Substitutions in a minibinder against a RidA family protein

The starting design is a helical minibinder of 85 residues, with no dependable modelled position on its target, a RidA family protein from Bacillota. All structures and effects here are computed rather than measured, and real binding may differ.

Target: MLDADIWVKGNRMNRKFESGKAYIPSPTVSQAVISGSYAFISGQISYDAGTGEYVKDGIAGQTRRVLGNIQGILRDMGRTLQDIVYFDITLSSMELFGEMDRAYAEFFPFTCPPARKTVASEIWGGMDIEISAIVSMTD

Starting design: MDEEIIELAEKELKNVKTFEEFLKFKKKFEEVVEKLGYDVENLSKLMEYYIDIYEEDPSEESFKDLLEFLKNVILNFIEYIEDEQ

Folding the sequences together gives this model.
């Protein structure tokens, strides 16, 4: 177990962060890492932490669930969606973009939305959306 | 939690059956948001964007989509308020 003093002294110290409110990845990936003024949230998919099931209920439902999972992680960090500076969004097909974007827009009516990249590619588990995020940890 | 916002989400929105009633409801929601001290500029721009999409191809289905959008915006606003305080 590393000494707390050692971790406080290093300006390169990265801290693993986990919330039980969202999918916990395999040991090769951190759910989130806090590094200095930013946190990095690994790609979230449409996973229900309460049931332990992946839920593929259309792109709008998956988008809302993924953003809800990210909200859960943020709340445990003491952050909100307002603190997101960047989203990286992968869709299984760009044909899903319009419907995804409408569901996404529901979450940012009162703030400037974060910077964003949206592409299409295959997503593990056969899901239709995966979102990773960069979070500002400063006020 | 503001009881006025919850009443909008739970009671008044489901009584909206026409696009004219939707526009009146939207205005009412924006007034409540502003009364609570939140900036409505981004909300108004976002609502106009999706209203324009609806008006380009009005249908029962696209109207239901518009209603669902507003419902979820209100629910997320409630969570936003709770997260701020």
């Amino acid at each position: 177990m590393l000494d707390a003093d050692i971790w406080v002294k290093g300006n390169r110290m990265n801290r693993k962060f986990e919330s039980g409110k969202a999918y916990i990845p395999s040991p090769t990936v951190s759910q989130a890492v806090i590094s200095g003024s930013y946190a990095f949230i690994s790609g979230q998919i449409s996973y229900d932490a309460g049931t332990g099931e992946y839920v593929k209920d259309g792109i709008a439902g998956q988008t809302r669930r993924v953003l809800g999972n990210i909200q859960g992680i943020l709340r445990d960090m003491g952050r909100t969606l307002q603190d997101i500076v960047y989203f990286d969004i992968t869709l299984s097909s760009m044909e899903l973009f319009g419907e995804m974007d409408r569901a996404y827009a529901e979450f940012f009516p009162f703030t400037c939305p974060p910077a964003r990249k949206t592409v299409a590619s295959e997503i593990w588990g056969g899901m239709d959306i995966e979102i990773s995020a960069i979070v500002s940890m400063t006020d | 939690m503001d009881e006025e916002i919850i009443e909008l989400a739970e009671k008044e929105l489901k009584n909206v059956k026409t696009f004219e009633e939707f526009l009146k409801f939207k205005k009412k929601f924006e007034e409540v948001v502003e009364k609570l001290g939140y900036d409505v500029e981004n909300l108004s721009k976002l609502m106009e964007y999706y209203i324009d999409i609806y008006e380009e191809d009005p249908s029962e289905e696209s109207f239901k989509d518009l209603l669902e959008f507003l419902k979820n915006v209100i629910l997320n606003f409630i969570e936003y308020i709770e997260d701020e305080q």

Each mutant is built from and compared with the reference, the best design so far. Substitutions are always in the binder.

1. Q: Is glutamate in place of Leu43, with valine in place of Glu79, neutral for binding? Neither original residue has a known partner. A: No, it is predicted to be detrimental. The mutant also lacks a settled pose, so no contacts explain why.

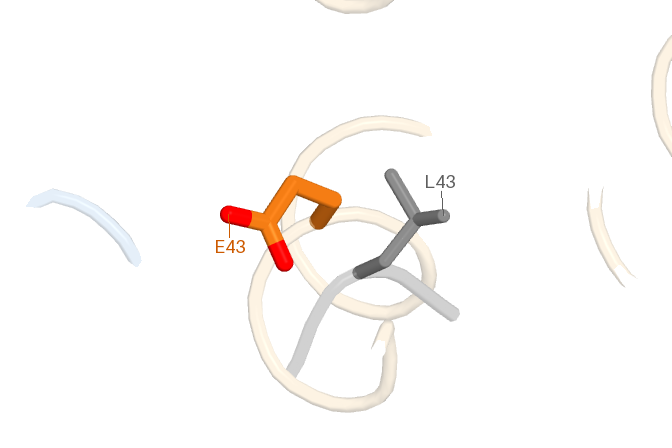
Glutamate in place of Leu43, with the old binder overlaid on the new pose; close-ups show old side chains gray, new ones orange and target residues blue, though none is near enough here. Dashes in these pictures mark polar contacts in a single prediction; only those that persist from model to model count as bonds in the text.

2. Q: True or false: valine in place of Tyr80, on the still unplaced helix 4, would boost affinity. A: False; predicted affinity goes down. The docking remains too uncertain to suggest a cause.

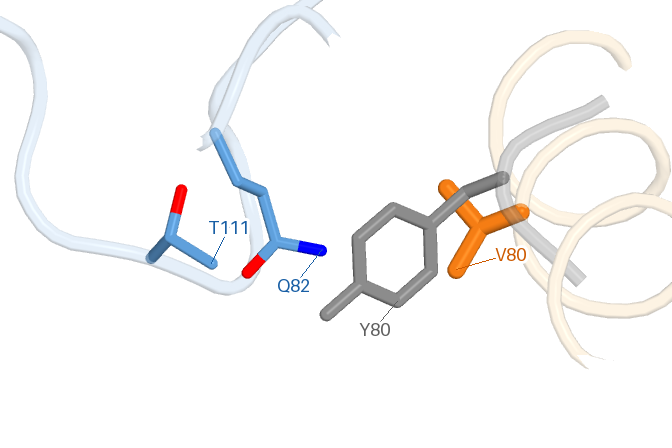
Valine in place of Tyr80, with target Gln82 and Thr111.

3. Q: Are glycine in place of Asn42 and methionine in place of Leu43, helix 3 neighbours without established contacts, likely to make the binder stickier? A: No, likely less sticky. Again no reliable interface emerges to interpret.

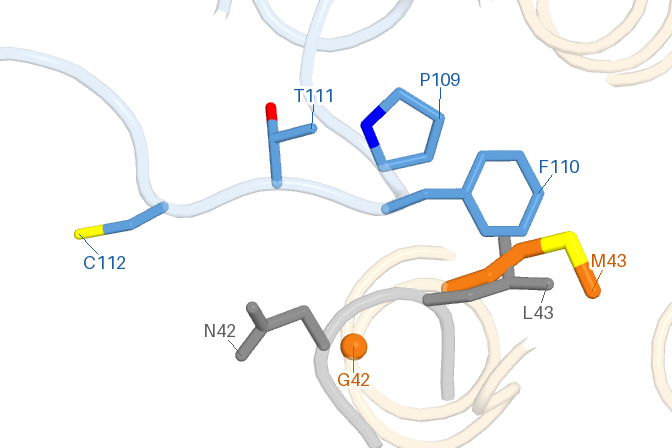
Glycine at 42 and methionine at 43, with target Pro109, Phe110, Thr111 and Cys112.

4. Q: Is the effect of lysine in place of Asn42, plus methionine in place of Phe69, positive, negative or null? Neither position has a defined partner yet. A: Positive, by prediction, and this mutant becomes the reference. A pose appears: Lys42 hydrogen-bonds to the backbone of target Phe108 and rests against Pro109, while Met69, on helix 4, lies against target Glu106. Either or both may anchor it.

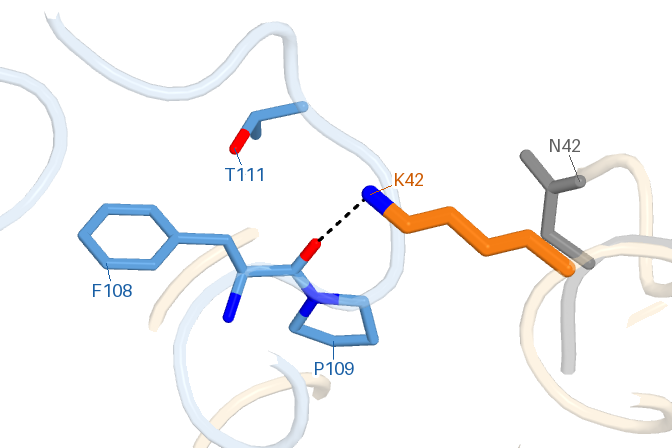
Lysine in place of Asn42, old binder overlaid on the new pose, with target Phe108, Pro109 and Thr111.

5. Q: With glutamate in place of Lys42 and histidine in place of Glu79, do we lose affinity? Lys42 holds the target's Phe108–Pro109 loop; Glu79 hydrogen-bonds to target Gln71, salt-bridges Arg75 and touches Thr80. A: Yes, predicted affinity falls sharply, and the pose dissolves. Glutamate cannot donate a hydrogen bond to a backbone carbonyl, and histidine lacks the negative charge that suits arginine; both may matter.

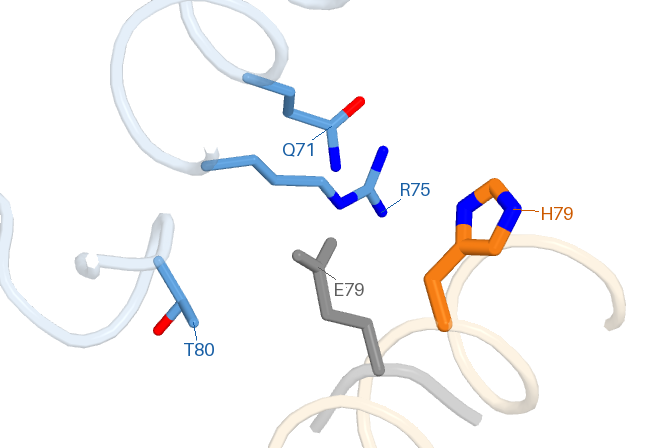
Histidine in place of Glu79, with target Gln71, Arg75 and Thr80.

6. Q: Does valine in place of Tyr50, with asparagine in place of Val73, improve binding, or is it a liability? Both originals contact target Glu106, and Tyr50 hydrogen-bonds to it and to Arg64. A: It is a large predicted liability, leaving no clear docking. Lost tyrosine hydrogen bonds or new polarity at 73 could be responsible.

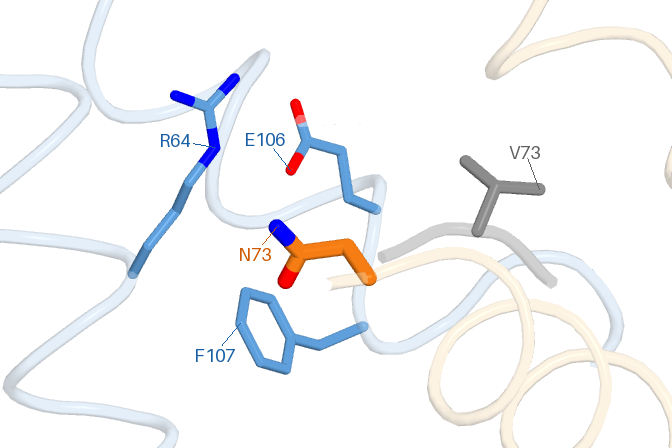
Asparagine in place of Val73, overlaid on the earlier pose, with target Arg64, Glu106 and Phe107.

7. Q: Is isoleucine in place of Tyr50 alone neutral, given the tyrosine's bonds to target Arg64 and Glu106? A: No, it is computed to be very detrimental, and the binder loses its seat. Hydrophobicity seems insufficient here: like valine, isoleucine lacks the ring's reach and its hydroxyl.

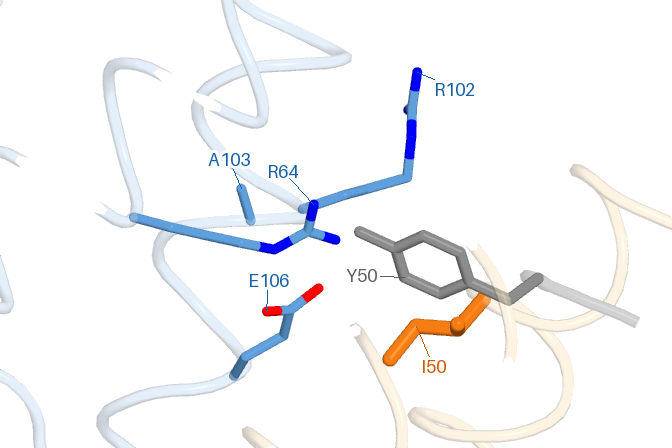
Isoleucine in place of Tyr50, overlaid on the earlier pose, with target Arg64, Arg102, Ala103 and Glu106.

8. Q: True or false: serine in place of Val33, which meets target Phe110 from helix 2, would raise affinity. A: False; expected affinity drops steeply, and no firm pose remains. Small, polar serine probably covers the aromatic ring poorly and may also loosen the binder's core.

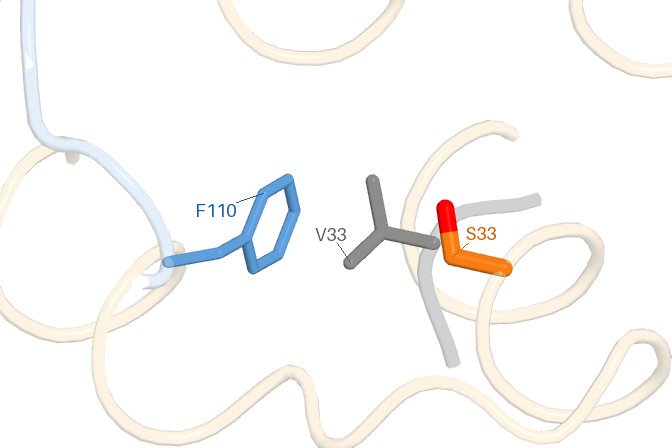
Serine in place of Val33, with target Phe110.

9. Q: Are glutamine in place of Glu79 and asparagine in place of Tyr80 likely to add stickiness? Glu79 engages target Gln71, Arg75 and Thr80; Tyr80 covers target Gln82, Phe110 and Thr111. A: No, the binder is likely far less sticky, with no dependable placement. A salt bridge and a broad aromatic surface vanish together, so their shares are unknown.

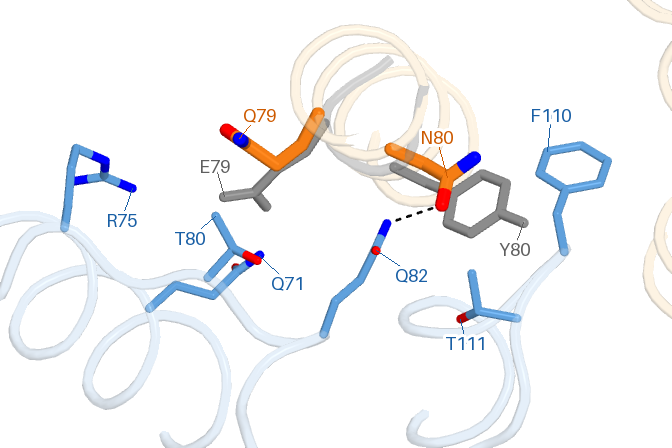
Glutamine at 79 and asparagine at 80, with target Gln71, Arg75, Thr80, Gln82, Phe110 and Thr111.

10. Q: What is the effect on affinity of alanine in place of Leu43, which leans on target Phe110? A: Strongly positive in the prediction, giving a new reference. Ala43 still touches Phe110 and adds a backbone-to-backbone hydrogen bond with target Pro109. Binder Phe29 reaches target Phe110, binder Asn72 reaches target Phe107, and binder Val73 moves from target Glu106 to Pro109. The smaller side chain apparently lets the loop settle closer.

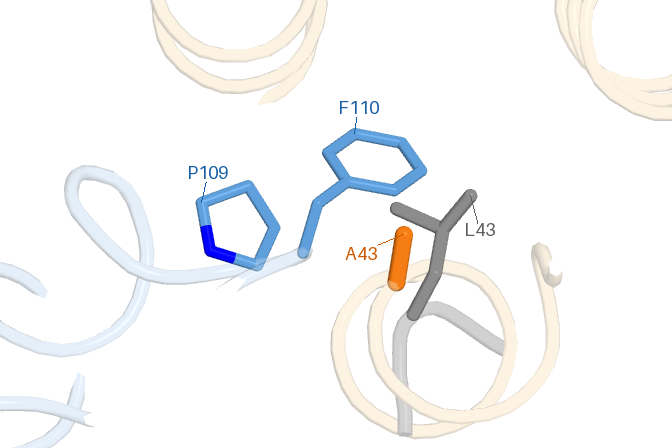
Alanine in place of Leu43, with target Pro109 and Phe110.

11. Q: Does leucine in place of Lys42 cost affinity? The lysine now bonds to the backbone at target Phe108 and Thr111 and touches Pro109. A: Yes, modelled affinity falls. Leucine keeps only the Pro109 contact, and binder Glu79 and Asp83 lose hydrogen bonds to target Leu81 and Thr80. Lysine's amino group seems to secure the loop.

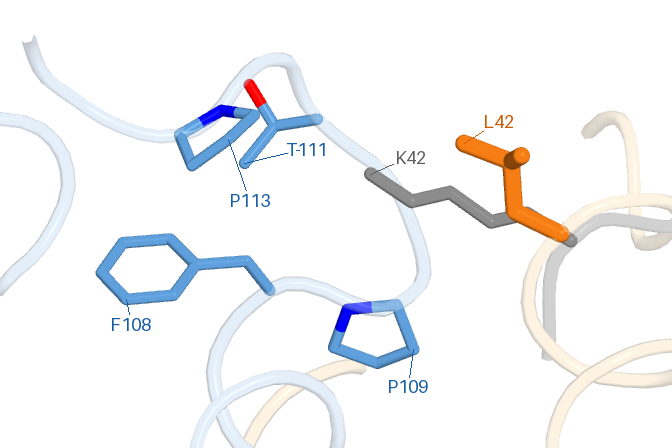
Leucine in place of Lys42, with target Phe108, Pro109, Thr111 and Pro113.

12. Q: Is glutamine in place of Asn76 an improvement or a liability? The asparagine hydrogen-bonds to target Gln71 and sits against Phe107 and Pro109. A: A predicted liability. Glutamine keeps those contacts, but binder Glu68 leaves target Arg64, and binder Glu79 leaves target Thr80 and Leu81. The extra length may nudge helix 4 away.

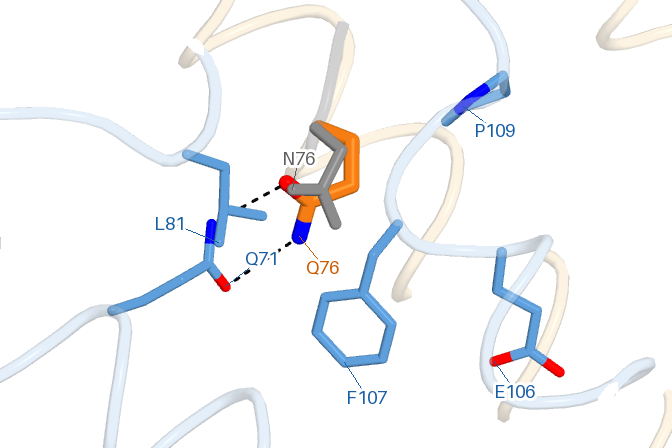
Glutamine in place of Asn76, with target Gln71, Leu81, Glu106, Phe107 and Pro109.

13. Q: Is isoleucine in place of Leu75, which has no lasting target contact, a neutral change? A: Yes, about neutral in the model, so the reference stays. Isoleucine only grazes target Arg75, suggesting a peripheral position, although binder Tyr50 loses a hydrogen bond to the backbone of target Ala103.

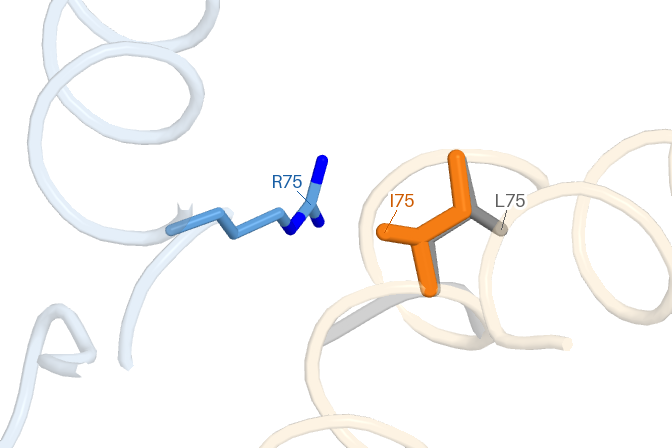
Isoleucine in place of Leu75, with target Arg75.

14. Q: True or false: tryptophan in place of Tyr49, with serine in place of Asp83, would boost affinity. Tyr49 lies against target Arg102; Asp83 bonds to target Thr80 and touches Gln82. A: False; predicted affinity stays about level. Tryptophan preserves the Arg102 contact and serine hydrogen-bonds to Gln82, so comparable interactions may replace the old ones. Binder Tyr50 again loses its bond to target Ala103.

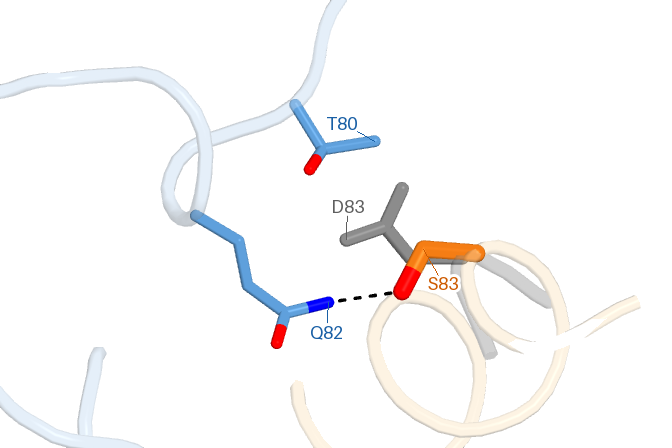
Serine in place of Asp83, with target Thr80 and Gln82.

15. Q: Are isoleucine in place of Leu75 and alanine in place of Asp83 likely to make the binder stickier? Of the originals, only Asp83 steadily meets the target, at Thr80 and Gln82. A: No, likely unchanged. Both new side chains merely brush the target, so the aspartate's hydrogen bond appears dispensable.

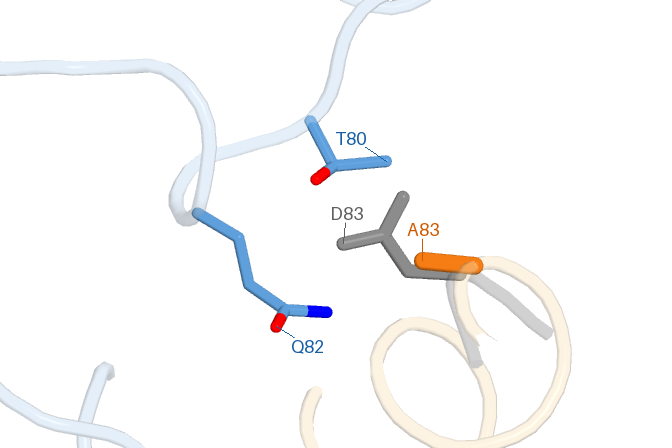
Alanine in place of Asp83, with target Thr80 and Gln82.

16. Q: Is the effect of valine in place of Tyr80, plus aspartate in place of Glu82, positive, negative or null? Tyr80 covers target Phe110 and Thr111; Glu82 has no regular partner. A: Negative, as computed. Valine scarcely reaches the loop, and aspartate stays unengaged. Binder Val73 gains target Phe110, but binder Asn76 loses target Pro109, and binder Asp83 loses contacts with target Thr80 and Gln82. The missing ring is the likelier cause, though it is not isolated here.

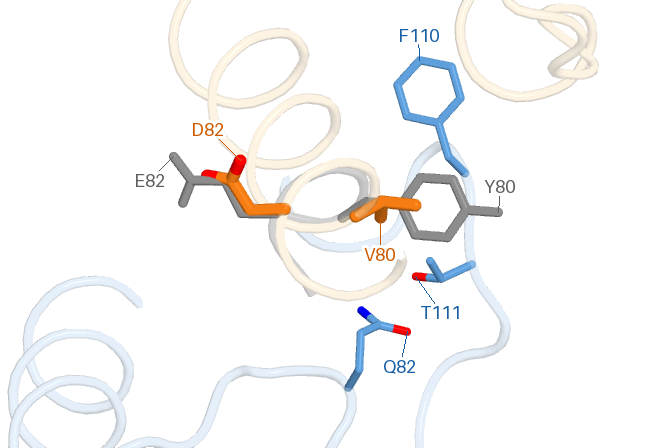
Valine at 80 and aspartate at 82, with target Gln82, Phe110 and Thr111.

17. Q: With glutamate in place of Tyr49 and asparagine in place of Glu84, do we lose affinity? Tyr49 touches target Arg102; Glu84 has no persistent contact. A: No, we are predicted to gain it, and this becomes the reference. Glu49 keeps the Arg102 contact and adds a salt bridge, while Asn84 skims target Gln82. Charge pairing plausibly explains the gain, but neither substitution is tested alone.

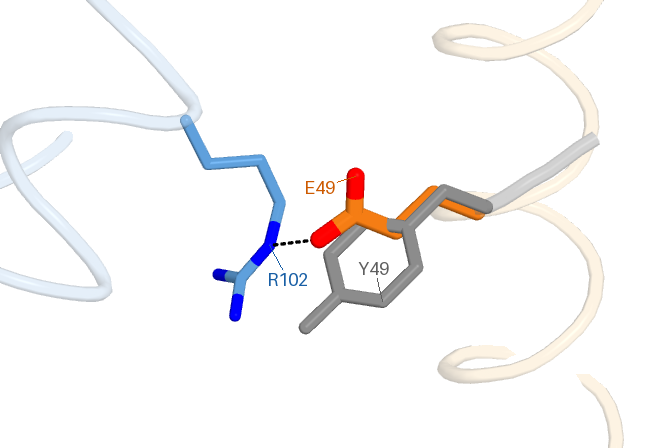
Glutamate in place of Tyr49, with target Arg102.

18. Q: Does aspartate in place of Met69, with leucine in place of Glu79, help or hinder? Met69 rests on target Glu106; Glu79 touches target Thr80 and bonds to the Leu81 backbone. A: It is predicted to hinder greatly. Asp69 salt-bridges target Arg64 but sits near the like-charged Glu106, and Leu79 hardly reaches target Gln71 and Arg75. The pose shifts, breaking links from binder Phe29, Lys42 and Glu49 to target Phe110, Phe108 and Arg102, respectively. Repulsion and lost polar anchoring may both contribute.

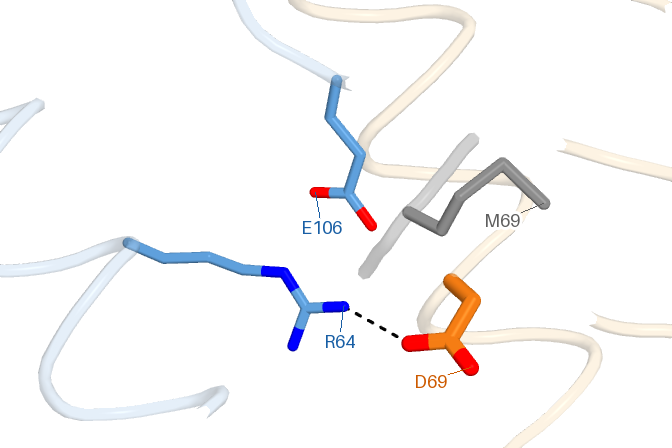
Aspartate in place of Met69, with target Arg64 and Glu106.

The best design is mutant 17, carrying Lys42, Ala43, Glu49, Met69 and Asn84. It has a confidently modelled interface and is predicted to bind far better than the start.

Final design: MDEEIIELAEKELKNVKTFEEFLKFKKKFEEVVEKLGYDVEKASKLMEEYIDIYEEDPSEESFKDLLEMLKNVILNFIEYIEDNQ

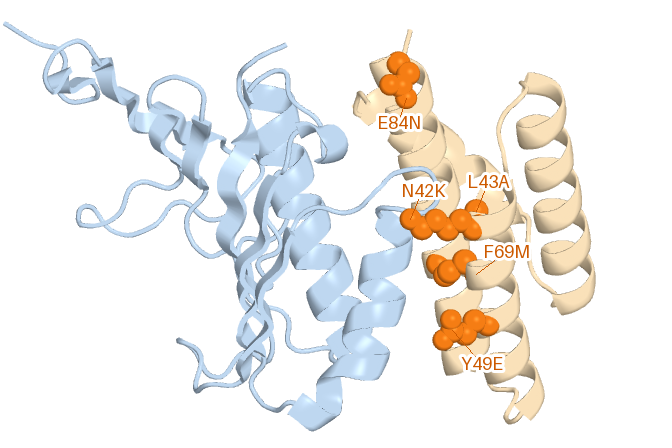
The final complex, target pale blue and binder pale orange, with side chains that differ from the start as orange spheres.

On the target's Phe108–Thr111 loop, the predictions favor lysine at binder position 42 to bond with the backbone, a small alanine at 43, and nonpolar cover for Phe110 from binder Phe29, Val33, Phe77 and Tyr80. Along the target's Arg102–Phe107 helix, they favor tyrosine at binder position 50 and, less certainly, glutamate at 49 and methionine at 69. Binder Asn76 suits target Gln71, and binder Glu79 seems worth keeping near target Thr80 and Leu81. Binder positions 75 and 83 tolerate the changes tried.

The predictions argue against removing the binder's aromatic rings at 50 and 80, putting serine at 33, losing the amino group at 42, restoring bulk at 43 or lengthening 76. They also suggest avoiding an acid at 69, close to the target's Glu106.